# Fitting a nanobody to ribosomal protein uL14

How do you cover a greasy patch that is ringed with charge? On this face of large ribosomal subunit protein uL14, β-strands display valine, leucine and phenylalanine side chains, while the surrounding loops carry lysines and aspartates. A binder has to deal with both kinds of chemistry within a small area.

The target sequence: MKAINAKVTRALVQGSTLATCDNSGAKLIKIISIKKLKTTKKRMPAAGIGDLFLASVKKGKPEMRKQVVFAVLVRQRKEYRRPDGTRVKFEDNAAVILKDDKGNPKGTLLKGPVAKEAAARWPGVSKIASIII

The starting nanobody: QVQLQESGGGLVQAGGSLRLSCVASGRTISGDLMVWFRQAPGKERKFVAAIMRSMIMYAESVKGRFTISRDNAKNTVHLQMNSLKPEDTAVYYCHSNSIRDNKAYWGKGTQVTVSS

Predicted starting complex, target first:
Amino acid sequence: MKAINAKVTRALVQGSTLATCDNSGAKLIKIISIKKLKTTKKRMPAAGIGDLFLASVKKGKPEMRKQVVFAVLVRQRKEYRRPDGTRVKFEDNAAVILKDDKGNPKGTLLKGPVAKEAAARWPGVSKIASIII
Amino acid sequence: QVQLQESGGGLVQAGGSLRLSCVASGRTISGDLMVWFRQAPGKERKFVAAIMRSMIMYAESVKGRFTISRDNAKNTVHLQMNSLKPEDTAVYYCHSNSIRDNKAYWGKGTQVTVSS
Repeated sequence: MKAINAKVTRALVQGSTLATCDNSGAKLIKIISIKKLKTTKKRMPAAGIGDLFLASVKKGKPEMRKQVVFAVLVRQRKEYRRPDGTRVKFEDNAAVILKDDKGNPKGTLLKGPVAKEAAARWPGVSKIASIII
Repeated sequence: QVQLQESGGGLVQAGGSLRLSCVASGRTISGDLMVWFRQAPGKERKFVAAIMRSMIMYAESVKGRFTISRDNAKNTVHLQMNSLKPEDTAVYYCHSNSIRDNKAYWGKGTQVTVSS
């Protein structure tokens, strides 16, 4: 699947907390480090839809708490623009927990929609998404 | 079960260097996510650096000064700490995440003290 060329506005900085939308056992996570994409500008590290980041699990099942996990952002409140002129925003910020840096989800189910930019970039997430917008 | 043992801490003057090691036993850690955290007195544990295969990530406060690396032959992860500052003073912990087996593994920590 081709990557979708959207201008995703990145608004979630390190230290931000957000909920998961999967059944991984993690409920609330805190962003601790964001894998930067190539950029020609120096900017504060921030995550947007489709970005991979490391997070600490703040709430969830006992076996998940205090773990450092990979996660990908699949919904964001901050509006962004798609190449066709469509503007998209979600009601919440939500992440999917991964087993690794290759995009393999830990959980088997996602609650709510997944932005198509995240699904296109991460096939493993696309496979368990119920609706892609 | 994975057991993690940190070493290499100590007292060093500001501007100095230390090399921390985390030796793992109980399983091979090649390919696992290995993370360094630090905890200053009275503060929460803070992320320092992480390595998984060739992927490396650093906290902003240590970029350019610290280098994480892995020696798979010795089942060891290293943290080379250069240009140390008093604010780097902390107990440094090695962590192997349990995403693969659903368990968190933490070492006992090694004290790093940077005097001004």

All structures and changes in binding here came from computation, not experiment. Residues are numbered sequentially along each chain, not by an antibody scheme.

In the starting model, the nanobody's Leu33, Val35, Phe37 and His95 gathered around target Val68. Its Phe47 and the CDR2 methionines at 52, 55 and 57 covered neighbouring surface, including target Leu54 and Phe70. Each candidate was built on the baseline, the best design up to that point.

## Met57Ile

With Met57Ile in CDR2, predicted affinity fell. Methionine had lain against target Ser33, Ile34, Lys35 and Leu54, but the isoleucine candidate could not be placed reliably. A shorter, β-branched side chain may follow this surface less well than a flexible one.

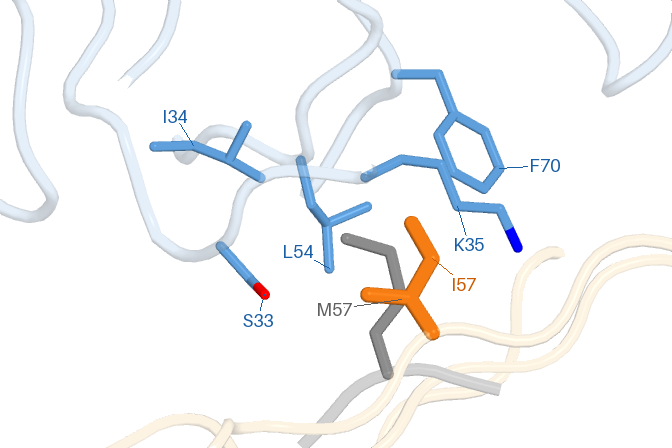
Met57Ile near target Ser33, Ile34, Lys35, Leu54 and Phe70, with the old side chain gray, the new one orange and target residues blue. Dashes in these pictures mark polar contacts in a single prediction; some don't hold up in repeat predictions, and the text doesn't count them.

## Ala50Asp and Met57His

Pairing Ala50Asp with Met57His in CDR2 made the modelled interaction much weaker, and no dependable pose emerged. Ala50 had just grazed target Leu54, which Met57 also touched. Both substitutions put polar groups by that leucine, a plausible cost that cannot be assigned to either alone.

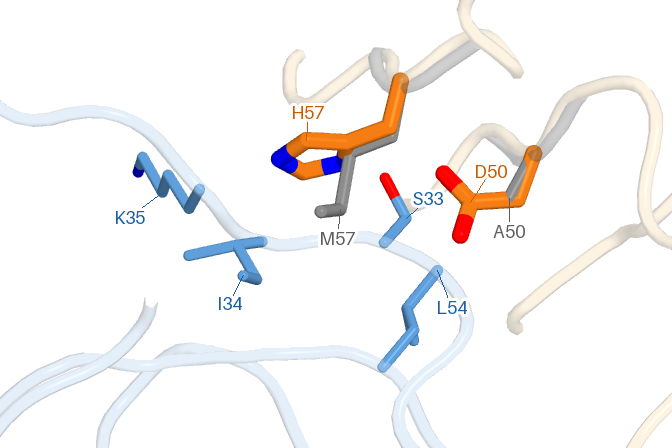
Met57His and Ala50Asp laid onto the earlier pose, near target Ser33, Ile34, Lys35 and Leu54.

## Ile56Thr and Asn97Ser

Predicted affinity rose sharply with Ile56Thr in CDR2 and Asn97Ser in CDR3, and this candidate became the baseline. Ile56 had made no steady contact, whereas Thr56 hydrogen-bonded through its backbone to target Lys35. Ser97 kept asparagine's hydrogen bond to the backbone of target Val68.

Elsewhere, the binder's Leu33 reached target Val69 and its Ile99 gained packing and a backbone hydrogen bond with target Lys106, though Val35 left target Val68. The smaller serine may have let CDR3 settle closer, but the substitutions were not separated.

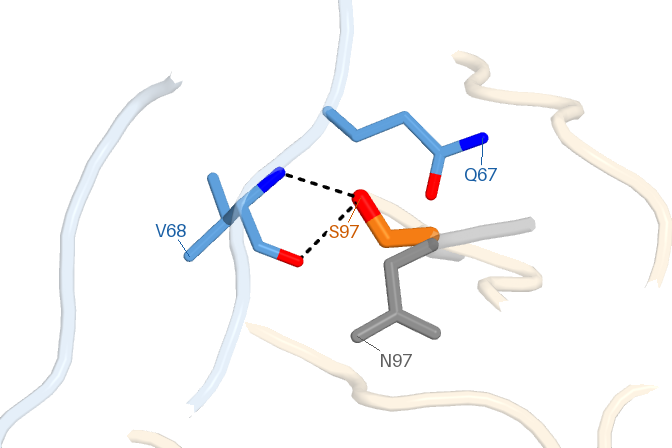
Asn97Ser beside target Gln67 and Val68.

## Leu33Lys

Leu33Lys in CDR1 was expected to hurt binding badly. Leucine had nestled among target Leu54, Val68, Val69 and Phe70. Lysine kept all but Leu54 and hydrogen-bonded to the Val68 backbone, while the binder's Ser97 lost its own bond there and His95 lost its packing. Burying a charge probably cost more than the new bond repaid.

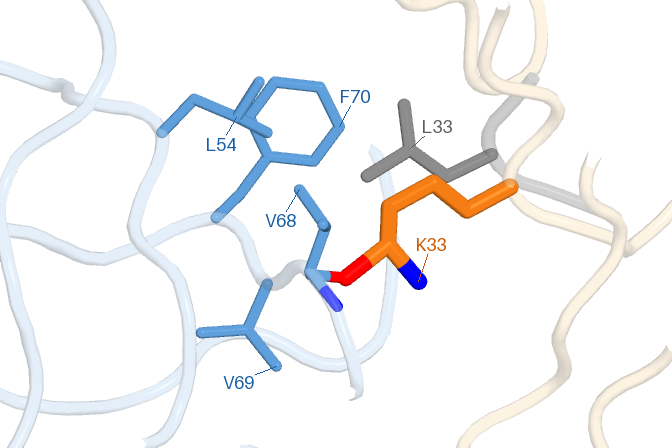
Leu33Lys among target Leu54, Val68, Val69 and Phe70.

## Arg100Leu and Lys103Ala

The CDR3 pair Arg100Leu and Lys103Ala increased predicted affinity and was carried forward. Position 100 had no steady contact before or after, and position 103 only brushed target Gln67, with alanine also grazing Glu63. New packing appeared elsewhere: binder Val35 on target Val68, Ala50 on Leu54, and Met52 on Lys99. Shedding positive charge may suit this lysine-rich surface.

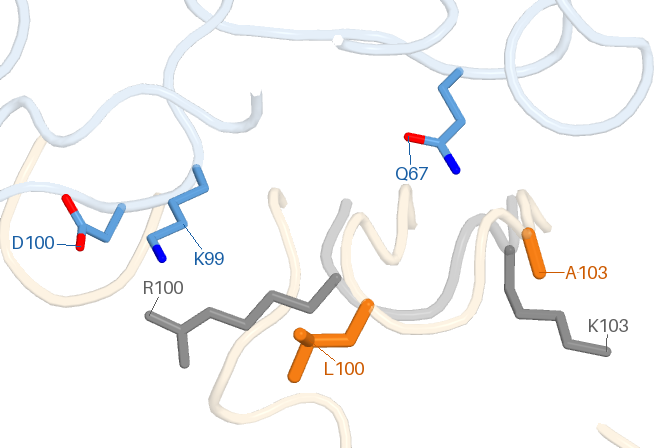
Lys103Ala and Arg100Leu with target Gln67, Lys99 and Asp100.

## Arg53Ala and Ser97Asn

Combining Arg53Ala in CDR2 with Ser97Asn sent predicted affinity steeply down. Arg53 had rested on target Asp101, and Ser97 had packed against target Gln67 and Val68 alongside its hydrogen bond. The candidate had no trustworthy pose, so the cause is uncertain, although asparagine may have crowded the strand.

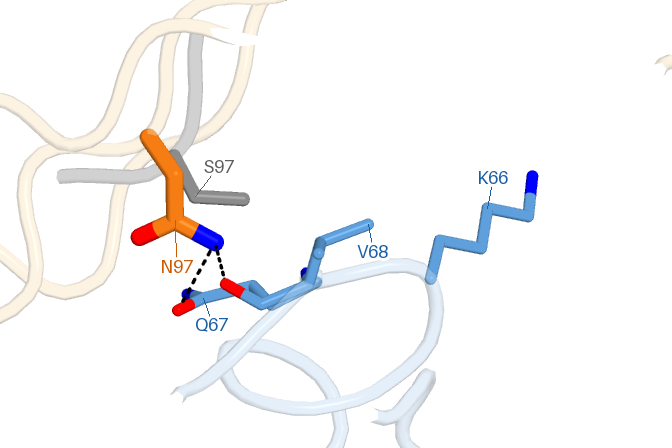
Ser97Asn near target Lys66, Gln67 and Val68.

## Met57Tyr and Tyr58Ala

The modelled interaction weakened greatly under Met57Tyr and Tyr58Ala in CDR2. Met57 had by now spread across target Ser33 to Lys35, Leu52 to Leu54, and Phe70. Tyrosine lost Ile34, Leu52 and Phe53, while position 58 skimmed target Ser33 either way. Binder Leu33, Ala50 and Met52 also lost contacts. A rigid ring may fit poorly here, though removing Tyr58 could have contributed.

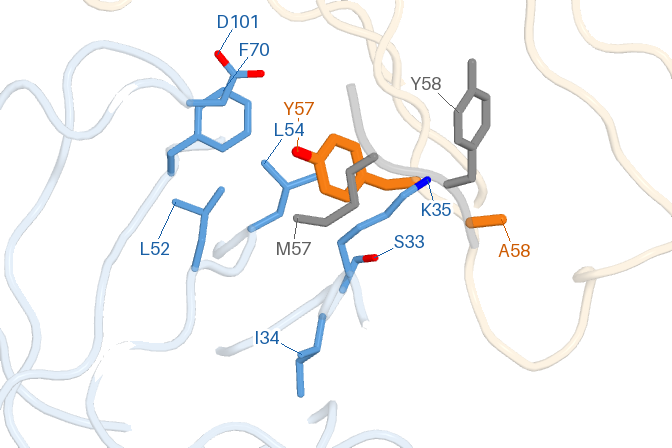
Met57Tyr and Tyr58Ala with target Ser33, Ile34, Lys35, Leu52, Leu54, Phe70 and Asp101.

## Met55Arg and Ser97Asn

Met55Arg in CDR2, together with Ser97Asn, brought a large drop in predicted affinity and left the pose unresolved. Met55 had covered target Leu52, Phe70 and Asp101, a largely nonpolar spot that may not welcome arginine. However, asparagine at 97 had now featured in both this loss and the one with Arg53Ala, so it could be the common cause.

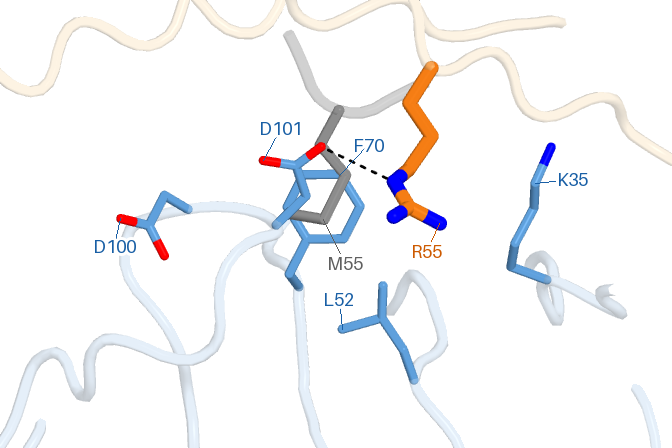
Met55Arg near target Lys35, Leu52, Phe70, Asp100 and Asp101.

## Leu33Pro

Predicted affinity decreased with Leu33Pro. Proline made only glancing contact with target Val68 and Phe70, and the binder's Ser98 and Ile99 lost backbone hydrogen bonds to target Gln67 and Lys106, respectively. Its constrained backbone may have disturbed the neighbouring CDR3.

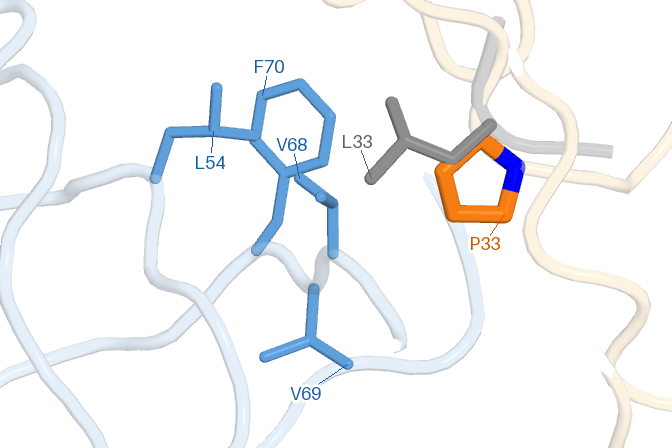
Leu33Pro with target Leu54, Val68, Val69 and Phe70.

## Arg53Gly

Arg53Gly strengthened the modelled interaction and joined the baseline. Glycine hardly reached target Asp101, where arginine had packed, and binder Ser97 stopped packing on target Val68. These contacts do not explain the gain; backbone freedom or reduced positive charge might. Arginine was evidently dispensable, which casts more suspicion on Ser97Asn in the earlier pairing with Arg53Ala.

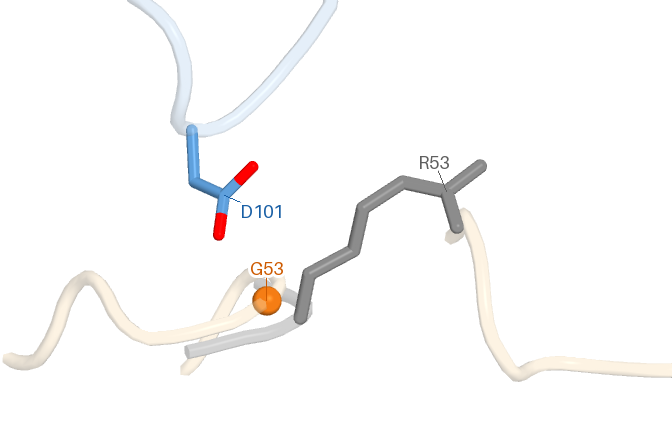
Arg53Gly beside target Asp101.

## Val35Arg and Ile99Leu

With Val35Arg in CDR1 and Ile99Leu in CDR3, predicted affinity plunged and no convincing pose remained. Val35 had touched target Val68, while Ile99 had packed on target Lys99 and Lys106. A bulky charge against Val68 seems the likelier problem, but neither substitution was tested alone.

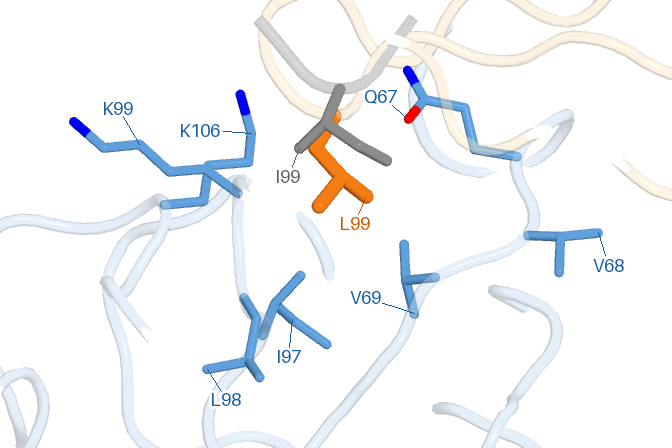
Ile99Leu laid onto the earlier pose, near target Gln67, Val68, Val69, Ile97, Leu98, Lys99 and Lys106.

## Ile99Glu

Ile99Glu lowered predicted affinity. The pose shifted, and glutamate left target Lys99 and Lys106 to pack on Ile32, hydrogen-bond to Ser56 and form a salt bridge with Lys58. Binder Ala104 also lost target Lys66. Isoleucine's packing against the lysines, probably along their carbon chains, appears to help hold the original arrangement.

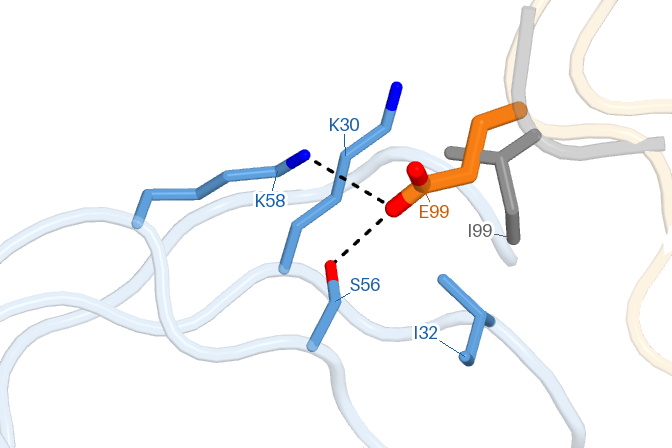
Ile99Glu with target Lys30, Ile32, Ser56 and Lys58, the old binder laid onto the new pose.

## Leu33Asp

Leu33Asp produced a much weaker modelled interaction. Aspartate abandoned leucine's hydrophobic cluster and hydrogen-bonded to target Ser33 instead, while binder Val35, Met52 and Ile99 lost packing. Taken with the lysine result, this suggests that the position tolerates neither sign of charge.

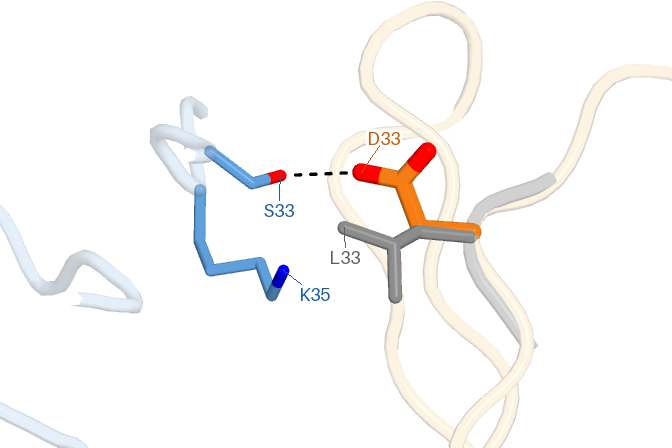
Leu33Asp with target Ser33 and Lys35, the old binder laid onto the new pose.

## Leu33Ser

Leu33Ser left predicted affinity about the same, so the baseline kept leucine. Serine retained only target Phe70, which binder Ala50 now touched too. Leucine's broad packing was apparently not essential, and the earlier losses here more likely reflected charge or backbone strain.

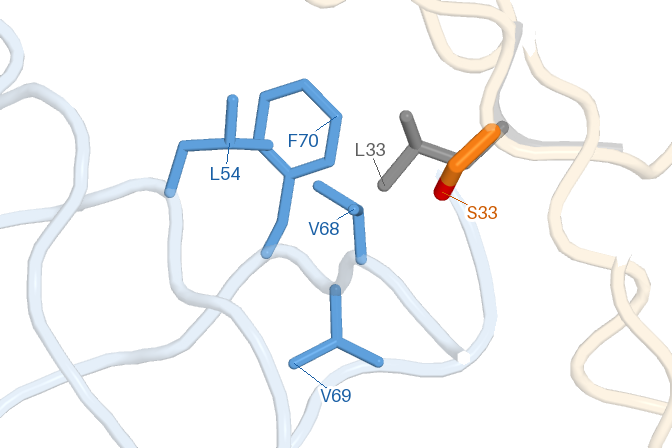
Leu33Ser with target Leu54, Val68, Val69 and Phe70.

## Ser54Arg and Thr56Ile

Ser54Arg and Thr56Ile in CDR2 made little difference to predicted affinity and were not kept. Arginine traded serine's side-chain hydrogen bond to target Asp101 for a salt bridge, preserving the backbone bond. Ile56 still bonded through its backbone to target Lys35, so that contact did not require threonine. This hints that Ser97 drove the earlier gain, unless Arg54 masked a loss.

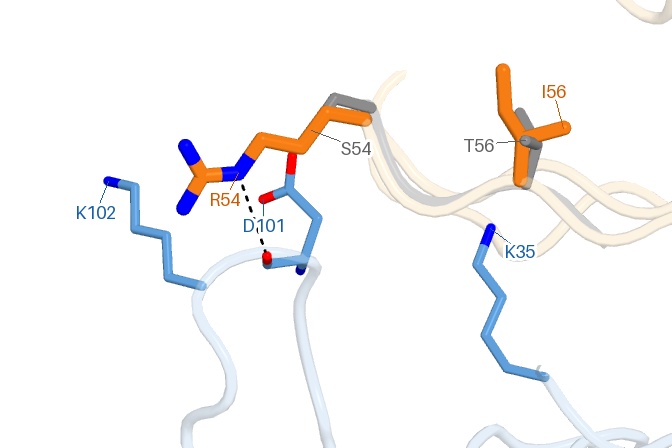
Ser54Arg and Thr56Ile with target Lys35, Asp101 and Lys102.

## Leu33Ile and Tyr58Phe

The modelled interaction held roughly steady with Leu33Ile and Tyr58Phe, leaving the baseline in place. Isoleucine kept target Val69 and Phe70 but lost Leu54 and Val68, and binder His95 also slipped off Val68. Phe58, like tyrosine, merely grazed target Ser33. Position 33 again seemed to accept an uncharged replacement.

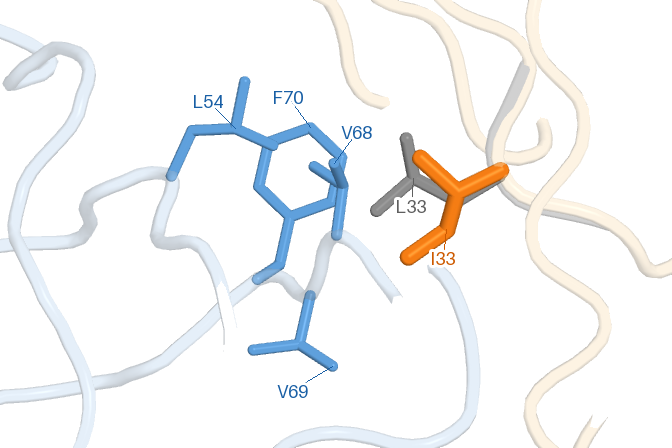
Leu33Ile with target Leu54, Val68, Val69 and Phe70.

## Ser97Leu

Ser97Leu was expected to hurt binding. Leucine still packed on target Gln67 but lost the hydrogen bond to the Val68 backbone. Binder His95 exchanged its Val68 packing for a hydrogen bond to Gln67, and Leu33 and Ala104 lost contacts. The spot seems to suit a small hydrogen-bonding side chain.

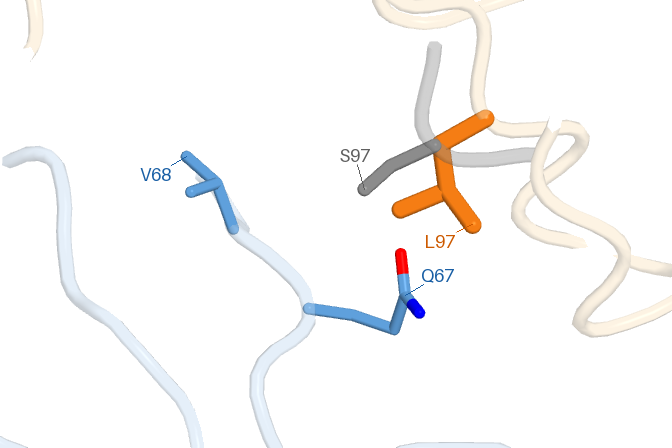
Ser97Leu beside target Gln67 and Val68.

## Tyr58Asn and Ile99Glu

Predicted affinity fell with Tyr58Asn and Ile99Glu. Position 58 stayed at the fringe of target Ser33. The pose shifted, and Glu99 formed a salt bridge with target Lys106 in place of isoleucine's packing and backbone hydrogen bond. Since Ile99Glu alone had also lowered predicted affinity, it may account for this result.

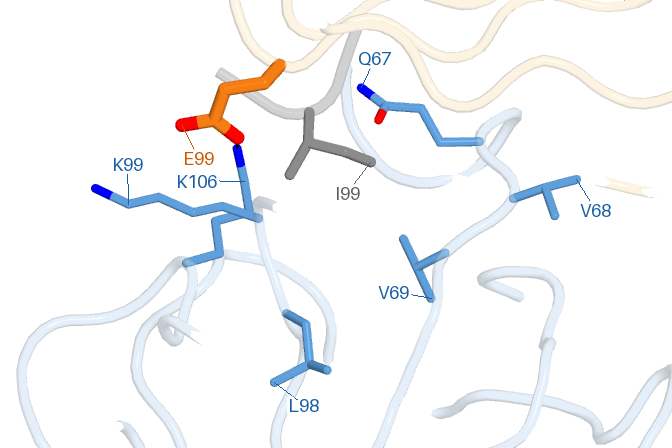
Ile99Glu near target Gln67, Val68, Val69, Leu98, Lys99 and Lys106.

## The final design

The best design carried Arg53Gly, Ile56Thr, Asn97Ser, Arg100Leu and Lys103Ala. Its predicted affinity was far above that of the start, and its interface was modelled with confidence.

The final sequence: QVQLQESGGGLVQAGGSLRLSCVASGRTISGDLMVWFRQAPGKERKFVAAIMGSMTMYAESVKGRFTISRDNAKNTVHLQMNSLKPEDTAVYYCHSSSILDNAAYWGKGTQVTVSS

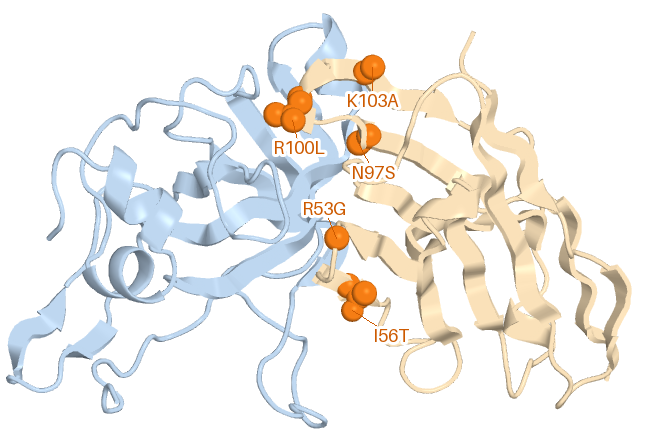
The whole final complex, with the target pale blue, the binder pale orange and side chains that differ from the start as orange spheres.

## What this target wants

The predictions favor an uncharged cover over target Leu54, Val68 and Phe70, supplied by binder Leu33, Val35, Phe37, Phe47, Ala50, His95 and the methionines at 52, 55 and 57. Flexible methionine outperformed every candidate that replaced it at 57. Position 33 accepted serine or isoleucine, but not a charge or proline.

Around that core, they favor a small serine at 97 bonding to the target Val68 backbone, isoleucine at 99 against target Lys99 and Lys106, and backbone hydrogen bonds from binder positions 54 and 56 to target Asp101 and Lys35. They lean toward glycine at 53 and neutral residues at 100 and 103, the latter two tested only together. The models argue against charges in the core, bulk at 97, and giving up the packing at 99 for a salt bridge.